# Designing a minibinder for a DinB-like protein

How can a small helical protein cover a surface that is partly oily and partly charged? This site on a DinB-like domain-containing protein from Bacillaceae mixes aromatic and aliphatic side chains with lysines, histidines and an arginine. A binder has to shield nonpolar groups from water without stranding the polar ones.

Target sequence: MNKTFQSFSEMTDDIRSLKNEDVHLLIQTVQKDKWSIREIIAHLYGWDRFNLQEMVPLMDDRATLPAFPDHDTHNKKVISELKGKSVYEIIDLFIETRQRLVDELQKMEPKATFKIGTGKREFSNESFTKIFIKHDSHHLQQIRNEL

Starting binder: NEEDEFDLLLALAFFRGYSIQMLMRVLDFFDDEDEDEEEVVEDMDEDERYFFRELADEFRRLRRRLRRQ

This is the structural model for those sequences.
């Protein structure tokens, strides 16, 4: 497994380790209008689910994938859909979905490229994955700051 | 190299709290030599325009340093 996909997969270890933390730290809202750790994990899961369901099936050489959706609408919908689920259930959903997403991303031909929305930039499965690796790193730092 | 510049731009955008959608707009801006900055920020509010211009200036400075190595 190449280093990029290995790193993307290893995020599941970081998220799984949160099961060892005090549950009150995971569900609390420290500041008004900020996500709890539970909601951050939900957000990560929601993007992985979107990518697995909507982007990966369309990935092919010279394809044009749809634009990413309006982020505020997407994020609110994901968090709302997961209302009533425990943080442990959301962690398990993230791990399962990330594992499937990594498997699917690795199936694409490494030299194949595609565009997203109306943009001109060509992405490979690897450069696409790097976007979400950096997104993970940002949110993982956000999580660690709350622990 | 180009991979380092891509990684740098991703890091700068997420540090400033950009959504994935806004990151895509930033990437498109720096990929298009003819892209007019004023057209890109046209539909942004005042805070978004300010942060976009600050990000663009910082990226240009850091990119020049990377290319000098």
């Amino acid at each position: 497994m190449n280093k990029t996909f290995q790193s993307f997969s290893e995020m599941t270890d970081d998220i799984r380790s949160l099961k060892n933390e005090d549950v009150h730290l995971l569900i609390q809202t420290v500041q008004k209008d900020k996500w709890s750790i539970r909601e951050i994990i939900a957000h990560l899961y929601g993007w992985d689910r979107f990518n697995l369901q909507e982007m990966v099936p369309l990935m092919d050489d010279r394809a044009t994938l749809p634009a990413f959706p309006d982020h505020d609408t997407h994020n609110k919908k994901v968090i709302s859909e997961l209302k009533g689920k425990s943080v442990y259930e959301i962690i398990d959903l993230f791990i399962e979905t990330r594992q499937r997403l990594v498997d699917e991303l690795q199936k694409m031909e490494p030299k194949a490229t595609f565009k997203i929305g109306t943009g001109k930039r060509e992405f490979s499965n690897e450069s696409f994955t790097k976007i979400f690796i950096k997104h993970d790193s940002h949110h993982l730092q956000q999580i660690r700051n709350e622990l | 190299n180009e991979e380092d510049e891509f990684d740098l731009l991703l890091a700068l955008a997420f540090f400033r709290g950009y959504s994935i959608q806004m990151l895509m707009r930033v990437l498109d801006f720096f990929d298009d030599e003819d892209e007019d900055e004023e057209e890109v920020v046209e539909d942004m509010d005042e805070d978004e325009r300010y942060f976009f211009r600050e990000l663009a200036d910082e990226f240009r400075r850091l990119r020049r340093r990377l290319r000098r190595q």

All structures and binding changes here are a model's predictions, not experimental observations. Each round alters the binder and is compared with the parent, the best design so far.

## The second helix and its neighbors

Q: How does Ser19Ala/Met24Ile fare in round 1?

A: Predicted affinity falls sharply, and no reliable bound arrangement emerges. In the parent, loop residue Ser19 rests against the target's His71, while Met24, in the second helix, reaches its Phe68, Ile116 and Phe123. Losing a hydroxyl or trading a flexible chain for a branched one could be responsible.

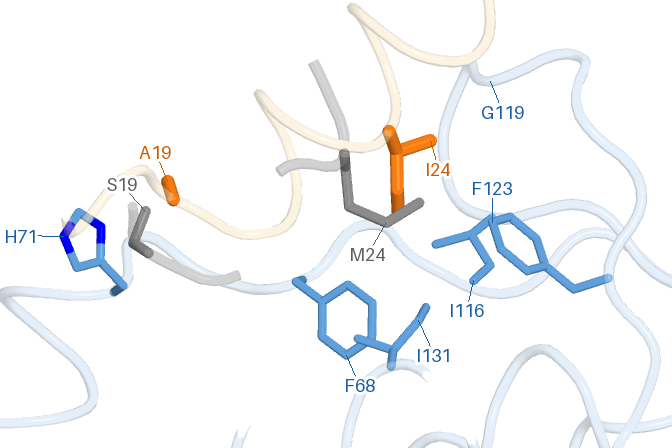
Ser19Ala/Met24Ile near target Phe68, His71, Ile116 and Phe123, with old side chains gray, new ones orange and target residues blue. In every panel, a dashed line is a polar contact in that particular model; the text counts only contacts that most of the models share.

Q: What does Phe14Tyr/Met24Val do in round 2?

A: The calculation strongly disfavors it and cannot place the binder with confidence. The parent's Phe14, in the first helix, lies against target Lys134, His135 and His138. Tyrosine adds a hydroxyl there, while valine may be too short to fill Met24's space.

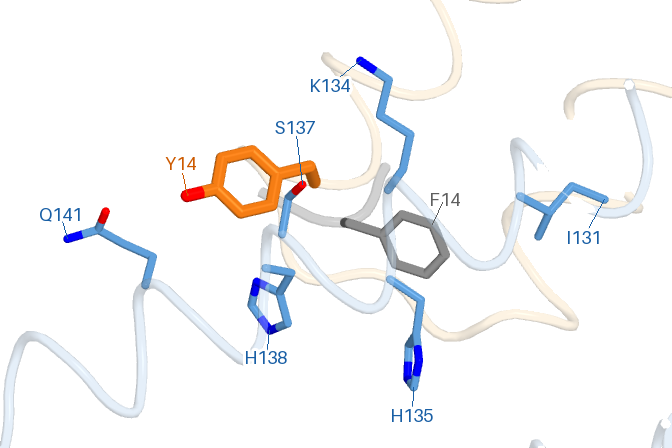
Phe14Tyr beside target Ile131, Lys134, His135 and His138.

Q: Round 3 tries Ser19Tyr/Met24Asn. What follows?

A: It comes out far behind in the prediction, without a dependable pose. Tyrosine might crowd the target's His71, and asparagine puts a short polar amide where methionine met nonpolar neighbors.

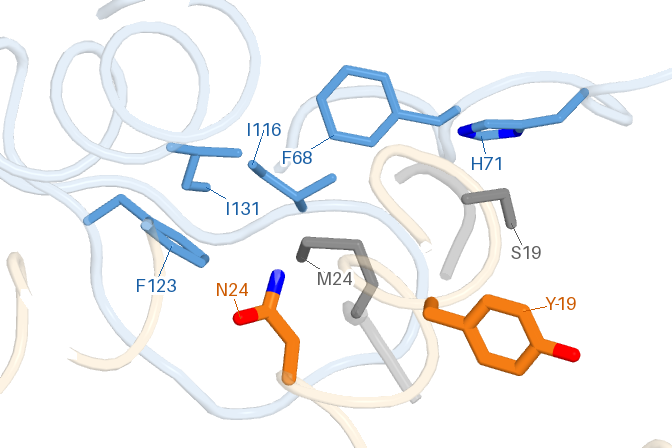
Ser19Tyr/Met24Asn laid onto the parent's pose, with target Phe68, His71, Ile116 and Phe123.

Q: How does Ile20Pro/Asp28Asn compare in round 4?

A: It ranks worse in the prediction. Ile20 begins the second helix among the target's Trp47, Phe68, Phe132 and His135; proline loses His135. Residue 28 only grazes the target either way. The binder's Phe6, Phe14 and Leu27 also lose packing, suggesting a wider loosening of the fit.

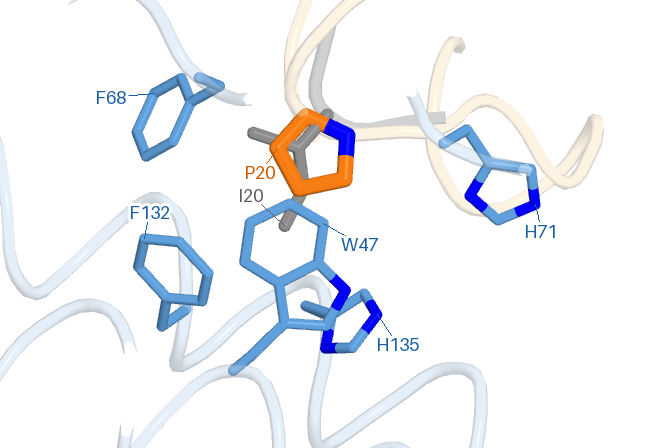
Ile20Pro among target Trp47, Phe68, Phe132 and His135.

Q: What happens with Ile20Val/Met24Gln in round 5?

A: The pair is expected to hurt greatly, and the binding mode becomes uncertain. Valine removes a carbon from the aromatic cluster, while glutamine brings polarity toward the target's Phe68 and Phe123. Their effects cannot be separated here.

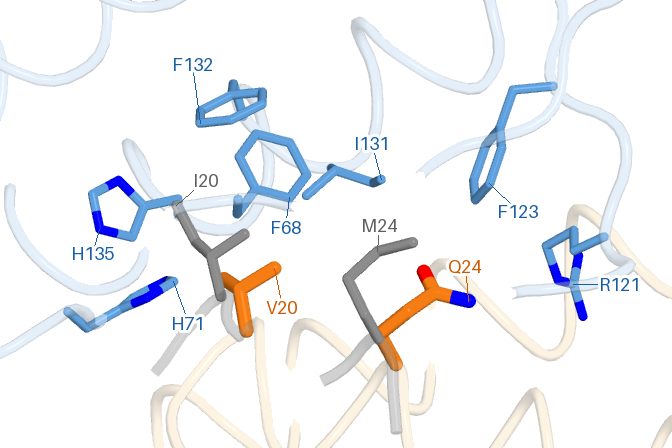
Ile20Val/Met24Gln superimposed on the parent's pose, near target Phe68, Phe123, Phe132 and His135.

## The two helices side by side

Q: Where does Leu10Tyr/Leu27Trp land in round 6?

A: Far behind the parent in the prediction, with no trustworthy complex. Leu10, in the first helix, nestles against target Lys130, Ile131 and Lys134; Leu27, in the second, meets target Arg121 and Phe123. Either larger ring may overfill its space.

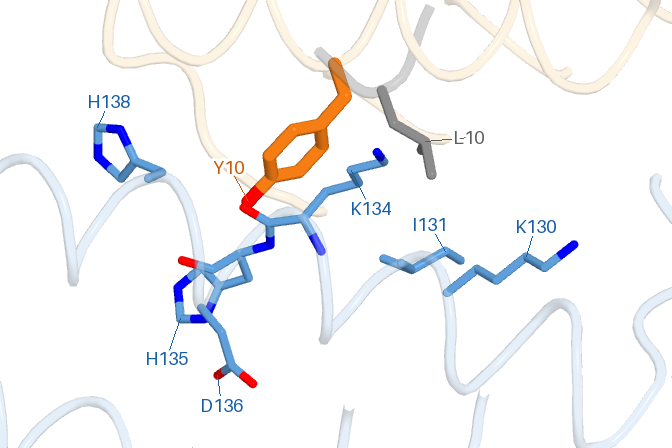
Leu10Tyr beside target Lys130, Ile131, Lys134 and His135.

Q: What does Ala11Asp/Gln21Thr do in round 7?

A: Predicted affinity rises sharply, and this design becomes the parent. Ala11 had no lasting contact, whereas aspartate packs against the target's Lys134 and pairs with its positive charge. Gln21 only brushed the target's loop from Pro69 to His71; threonine hydrogen-bonds to the Pro69 backbone. Either new bond, or both, could outweigh the lost contact between binder Leu10 and target Lys130.

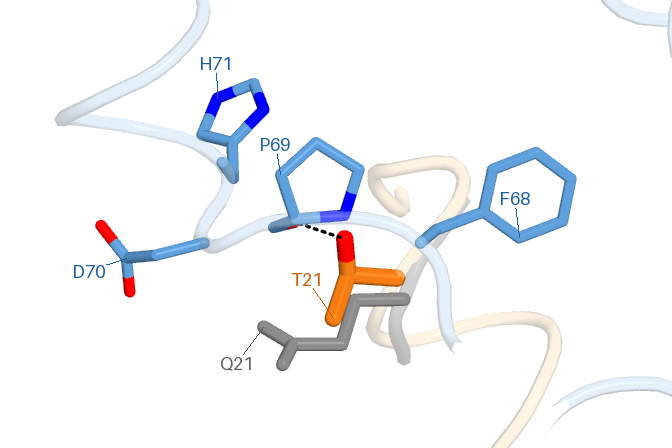
Gln21Thr alongside target Phe68, Pro69, Asp70 and His71.

Q: How does Phe14Leu/Leu27Phe fare in round 8?

A: It is heavily disfavored by the calculation. Leu14 keeps the backbone hydrogen bond to the target's His138 but no longer packs against that residue or Ile131. Phe27 engages target Arg121 and Phe123, which leucine only skims in this parent. That added contact may not repay the loss of the broad ring at 14.

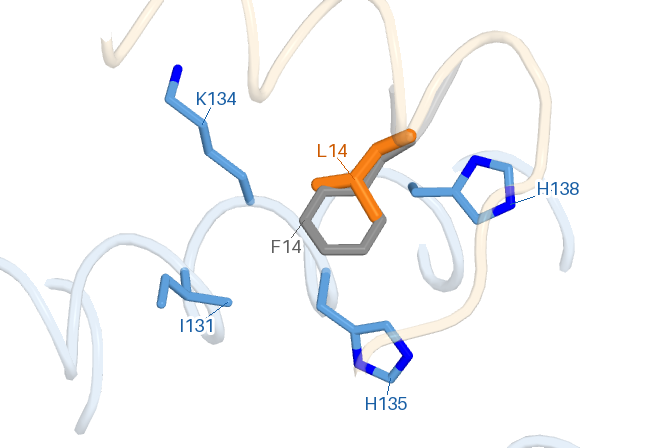
Phe14Leu next to target Ile131, Lys134, His135 and His138.

Q: Round 9 tries Glu3Met/Gly17Ser. What follows?

A: Predicted affinity falls steeply. Methionine gives up Glu3's salt bridge to the target's Lys130 and finds no replacement, although binder Leu10 regains contact with that lysine. Ser17 faintly touches target His138, where glycine made no stable contact. The lost charge pair or a less accommodating loop could explain the drop.

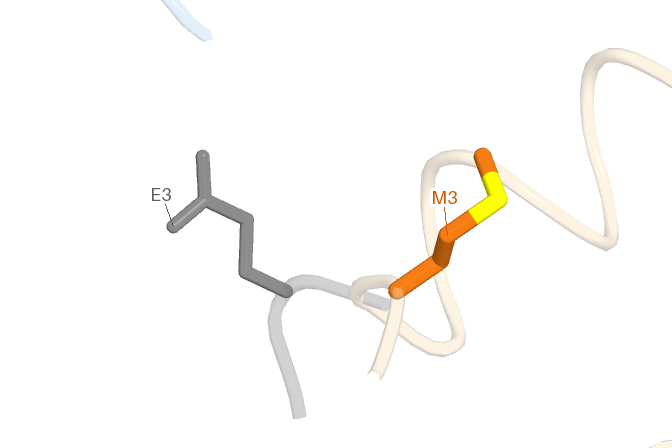
Glu3Met, with the old binder laid onto the new pose and no target residue close enough to draw.

Q: How does Asp7Glu/Leu23Phe compare in round 10?

A: It comes out ahead in the prediction and is carried forward as the parent. Asp7 scarcely reached the target's Lys130 and Lys134; the longer glutamate forms a salt bridge with Lys130. Phe23 packs against target Ile131, which leucine only grazed. Elsewhere, binder Leu10 regains Lys130, while Asp11 and Phe14 shed some packing. Extra reach plausibly helps at either changed position.

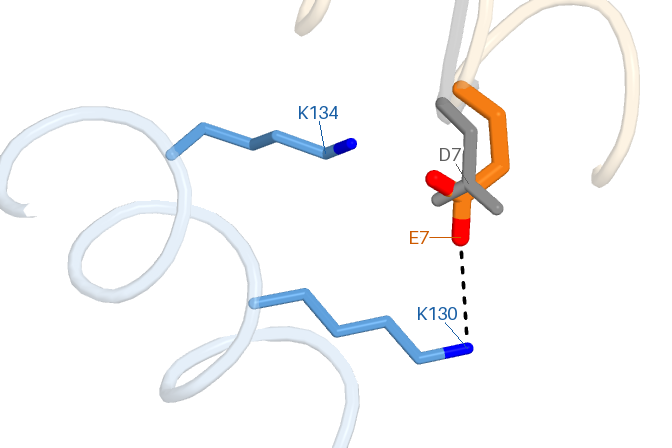
Asp7Glu with target Lys130 and Lys134.

## The aromatic patch, the rim and the outer helix

Q: What happens with Ile20Val/Phe59Leu in round 11?

A: It ranks much worse in the prediction. Valine loses the target's Trp47, and binder Leu10, Phe23 and Leu27 lose contacts while Asp11, Phe14 and Asp28 gain some. Position 59, in the fourth helix, has no persistent target contact before or after, so any effect there might act through the binder's fold.

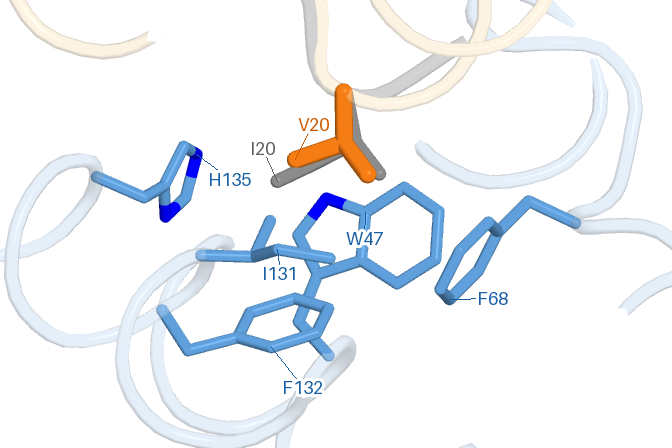
Ile20Val among target Trp47, Phe68, Phe132 and His135.

Q: Where does Ile20Val/Leu27Arg land in round 12?

A: The calculation strongly disfavors it and leaves the pose unresolved. Besides trimming residue 20, it puts a positive charge where leucine lay against the target's Arg121 and Phe123. Repulsion is a plausible cause, but is not isolated.

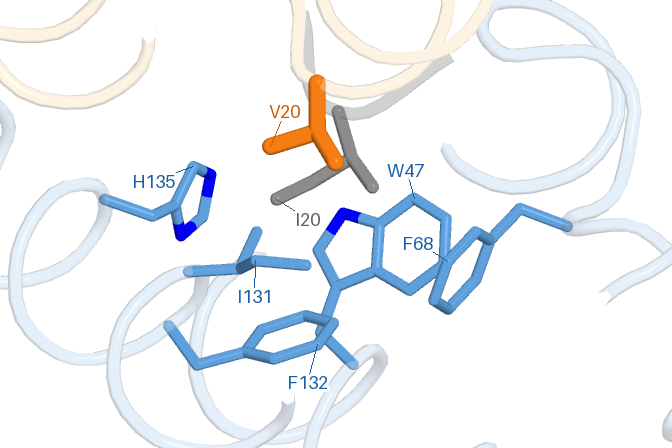
Ile20Val overlaid on the parent's pose, with target Trp47, Phe68, Phe132 and His135.

Q: What does Glu2Asp/Asp28Asn do in round 13?

A: Predicted affinity holds about steady, and the parent stays. The shorter acid at position 2 retains the salt bridge to the target's Arg121, and residue 28 still just brushes target Gly119. This apparent tolerance of Asn28 points toward proline as the trouble in round 4, although the parent differs.

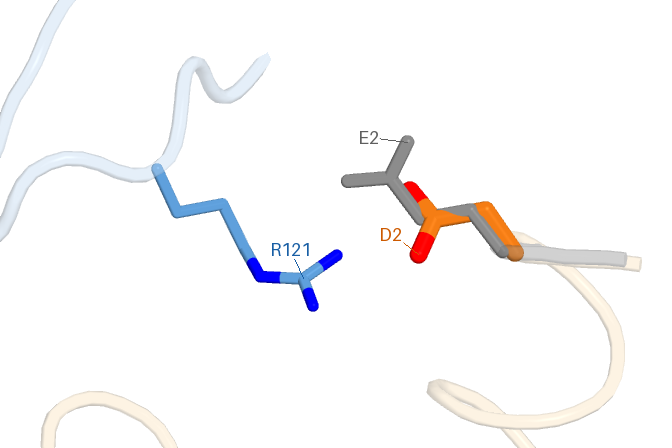
Glu2Asp beside target Arg121.

Q: How does Ile20Val/Glu33Pro fare in round 14?

A: It ranks level with the parent in the prediction and is not adopted. Here valine keeps isoleucine's contacts with target Trp47, Phe68, Phe132 and His135, while loop residue 33 has no regular contact in either form. Valine can therefore fit, which casts suspicion on its partner changes in rounds 5, 11 and 12.

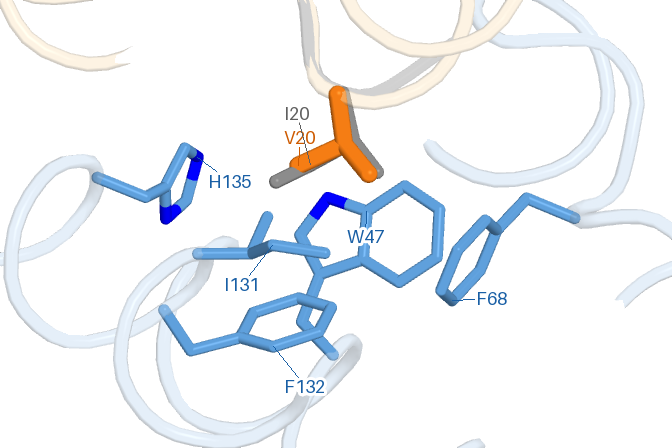
Ile20Val with target Trp47, Phe68, Ile131, Phe132 and His135.

Q: Round 15 tries Phe14Leu/Leu27Tyr. What follows?

A: It comes out behind in the prediction. Leu14 loses the target's Ile131 while picking up packing on His138, and Tyr27 keeps target Arg121 but loses Phe123. Binder Glu3, Glu7 and Leu10 all release target Lys130, with Glu3 switching to Arg121 and Glu7 and Asp11 leaning on Lys134. The first helix seems to settle less favorably, though either change could be behind it.

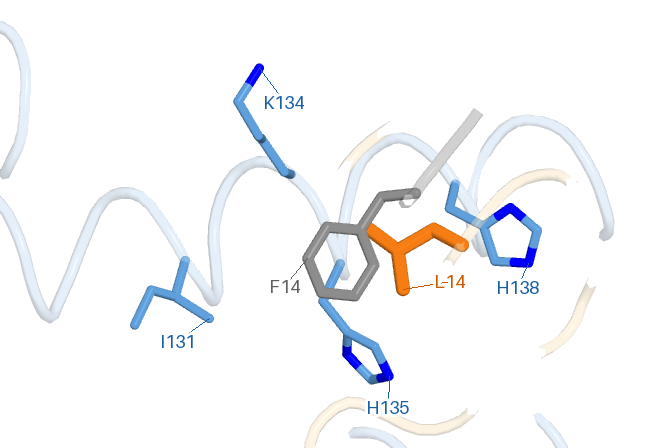
Phe14Leu near target Ile131, Lys134, His135 and His138.

Q: How does Arg49Lys/Arg68Ala compare in round 16?

A: The calculation finds little difference, so the parent remains. Both positions lie in the binder's fourth helix, without sustained target contact before or after.

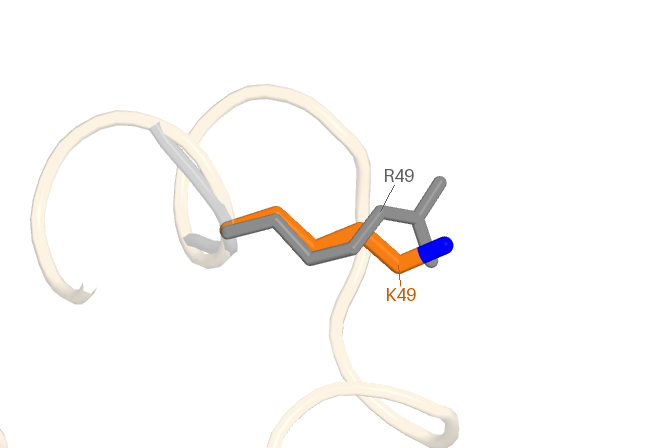
Arg49Lys, with no target residue near enough to show.

Q: What happens with Met24Gln/Asp36Thr in round 17?

A: Predicted affinity falls. Glutamine still lies against the target's Phe68 and adds a hydrogen bond to its backbone, but gives up Ile116 and Phe123. Loop residue 36 stays out of steady contact, so the likelier cause is that one polar bond cannot replace methionine's nonpolar packing.

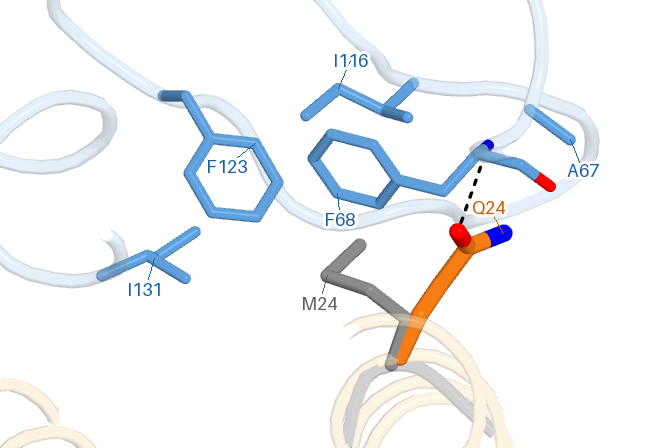
Met24Gln among target Ala67, Phe68, Ile116 and Phe123.

## What this target wants from a binder

The best design comes from round 10 and carries Asp7Glu/Ala11Asp/Gln21Thr/Leu23Phe. It ranks far better than the start in the prediction, with a confidently modelled interface.

Final binder: NEEDEFELLLDLAFFRGYSITMFMRVLDFFDDEDEDEEEVVEDMDEDERYFFRELADEFRRLRRRLRRQ

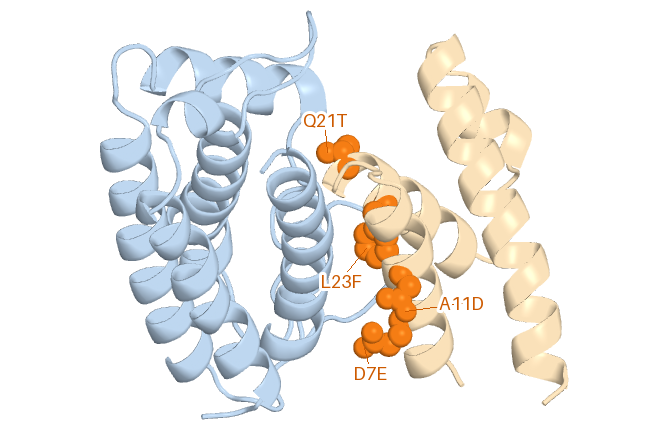
The whole final complex, with the target pale blue, the binder pale orange and side chains that differ from the start as orange spheres.

The predictions favor a nonpolar center. Binder position 20 suits isoleucine, or sometimes valine, in the target's aromatic cluster, and position 24 suits methionine, long enough to span target Phe68, Ile116 and Phe123. Phe6, Leu10, Phe14, Phe23 and Leu27 complete the binder's packing surface.

Around that center, they favor acids that reach the target's positive charges: binder Glu3 and Glu7 for Lys130, Asp11 for Lys134, Asp32 for Lys120, and Asp31 and either acid at position 2 for Arg121. Binder Thr21 adds a hydrogen bond to the target's backbone.

The calculation disfavors designs with short, branched or polar replacements for Met24, proline at 20, leucine or tyrosine at 14, tyrosine at 10, or aromatics or arginine at 27. Removing the charge at 3 also looks risky, as does altering Gly17, Ser19 or Phe59. Because every change came with a partner, these predicted preferences are firmer for the pairs than for any single residue.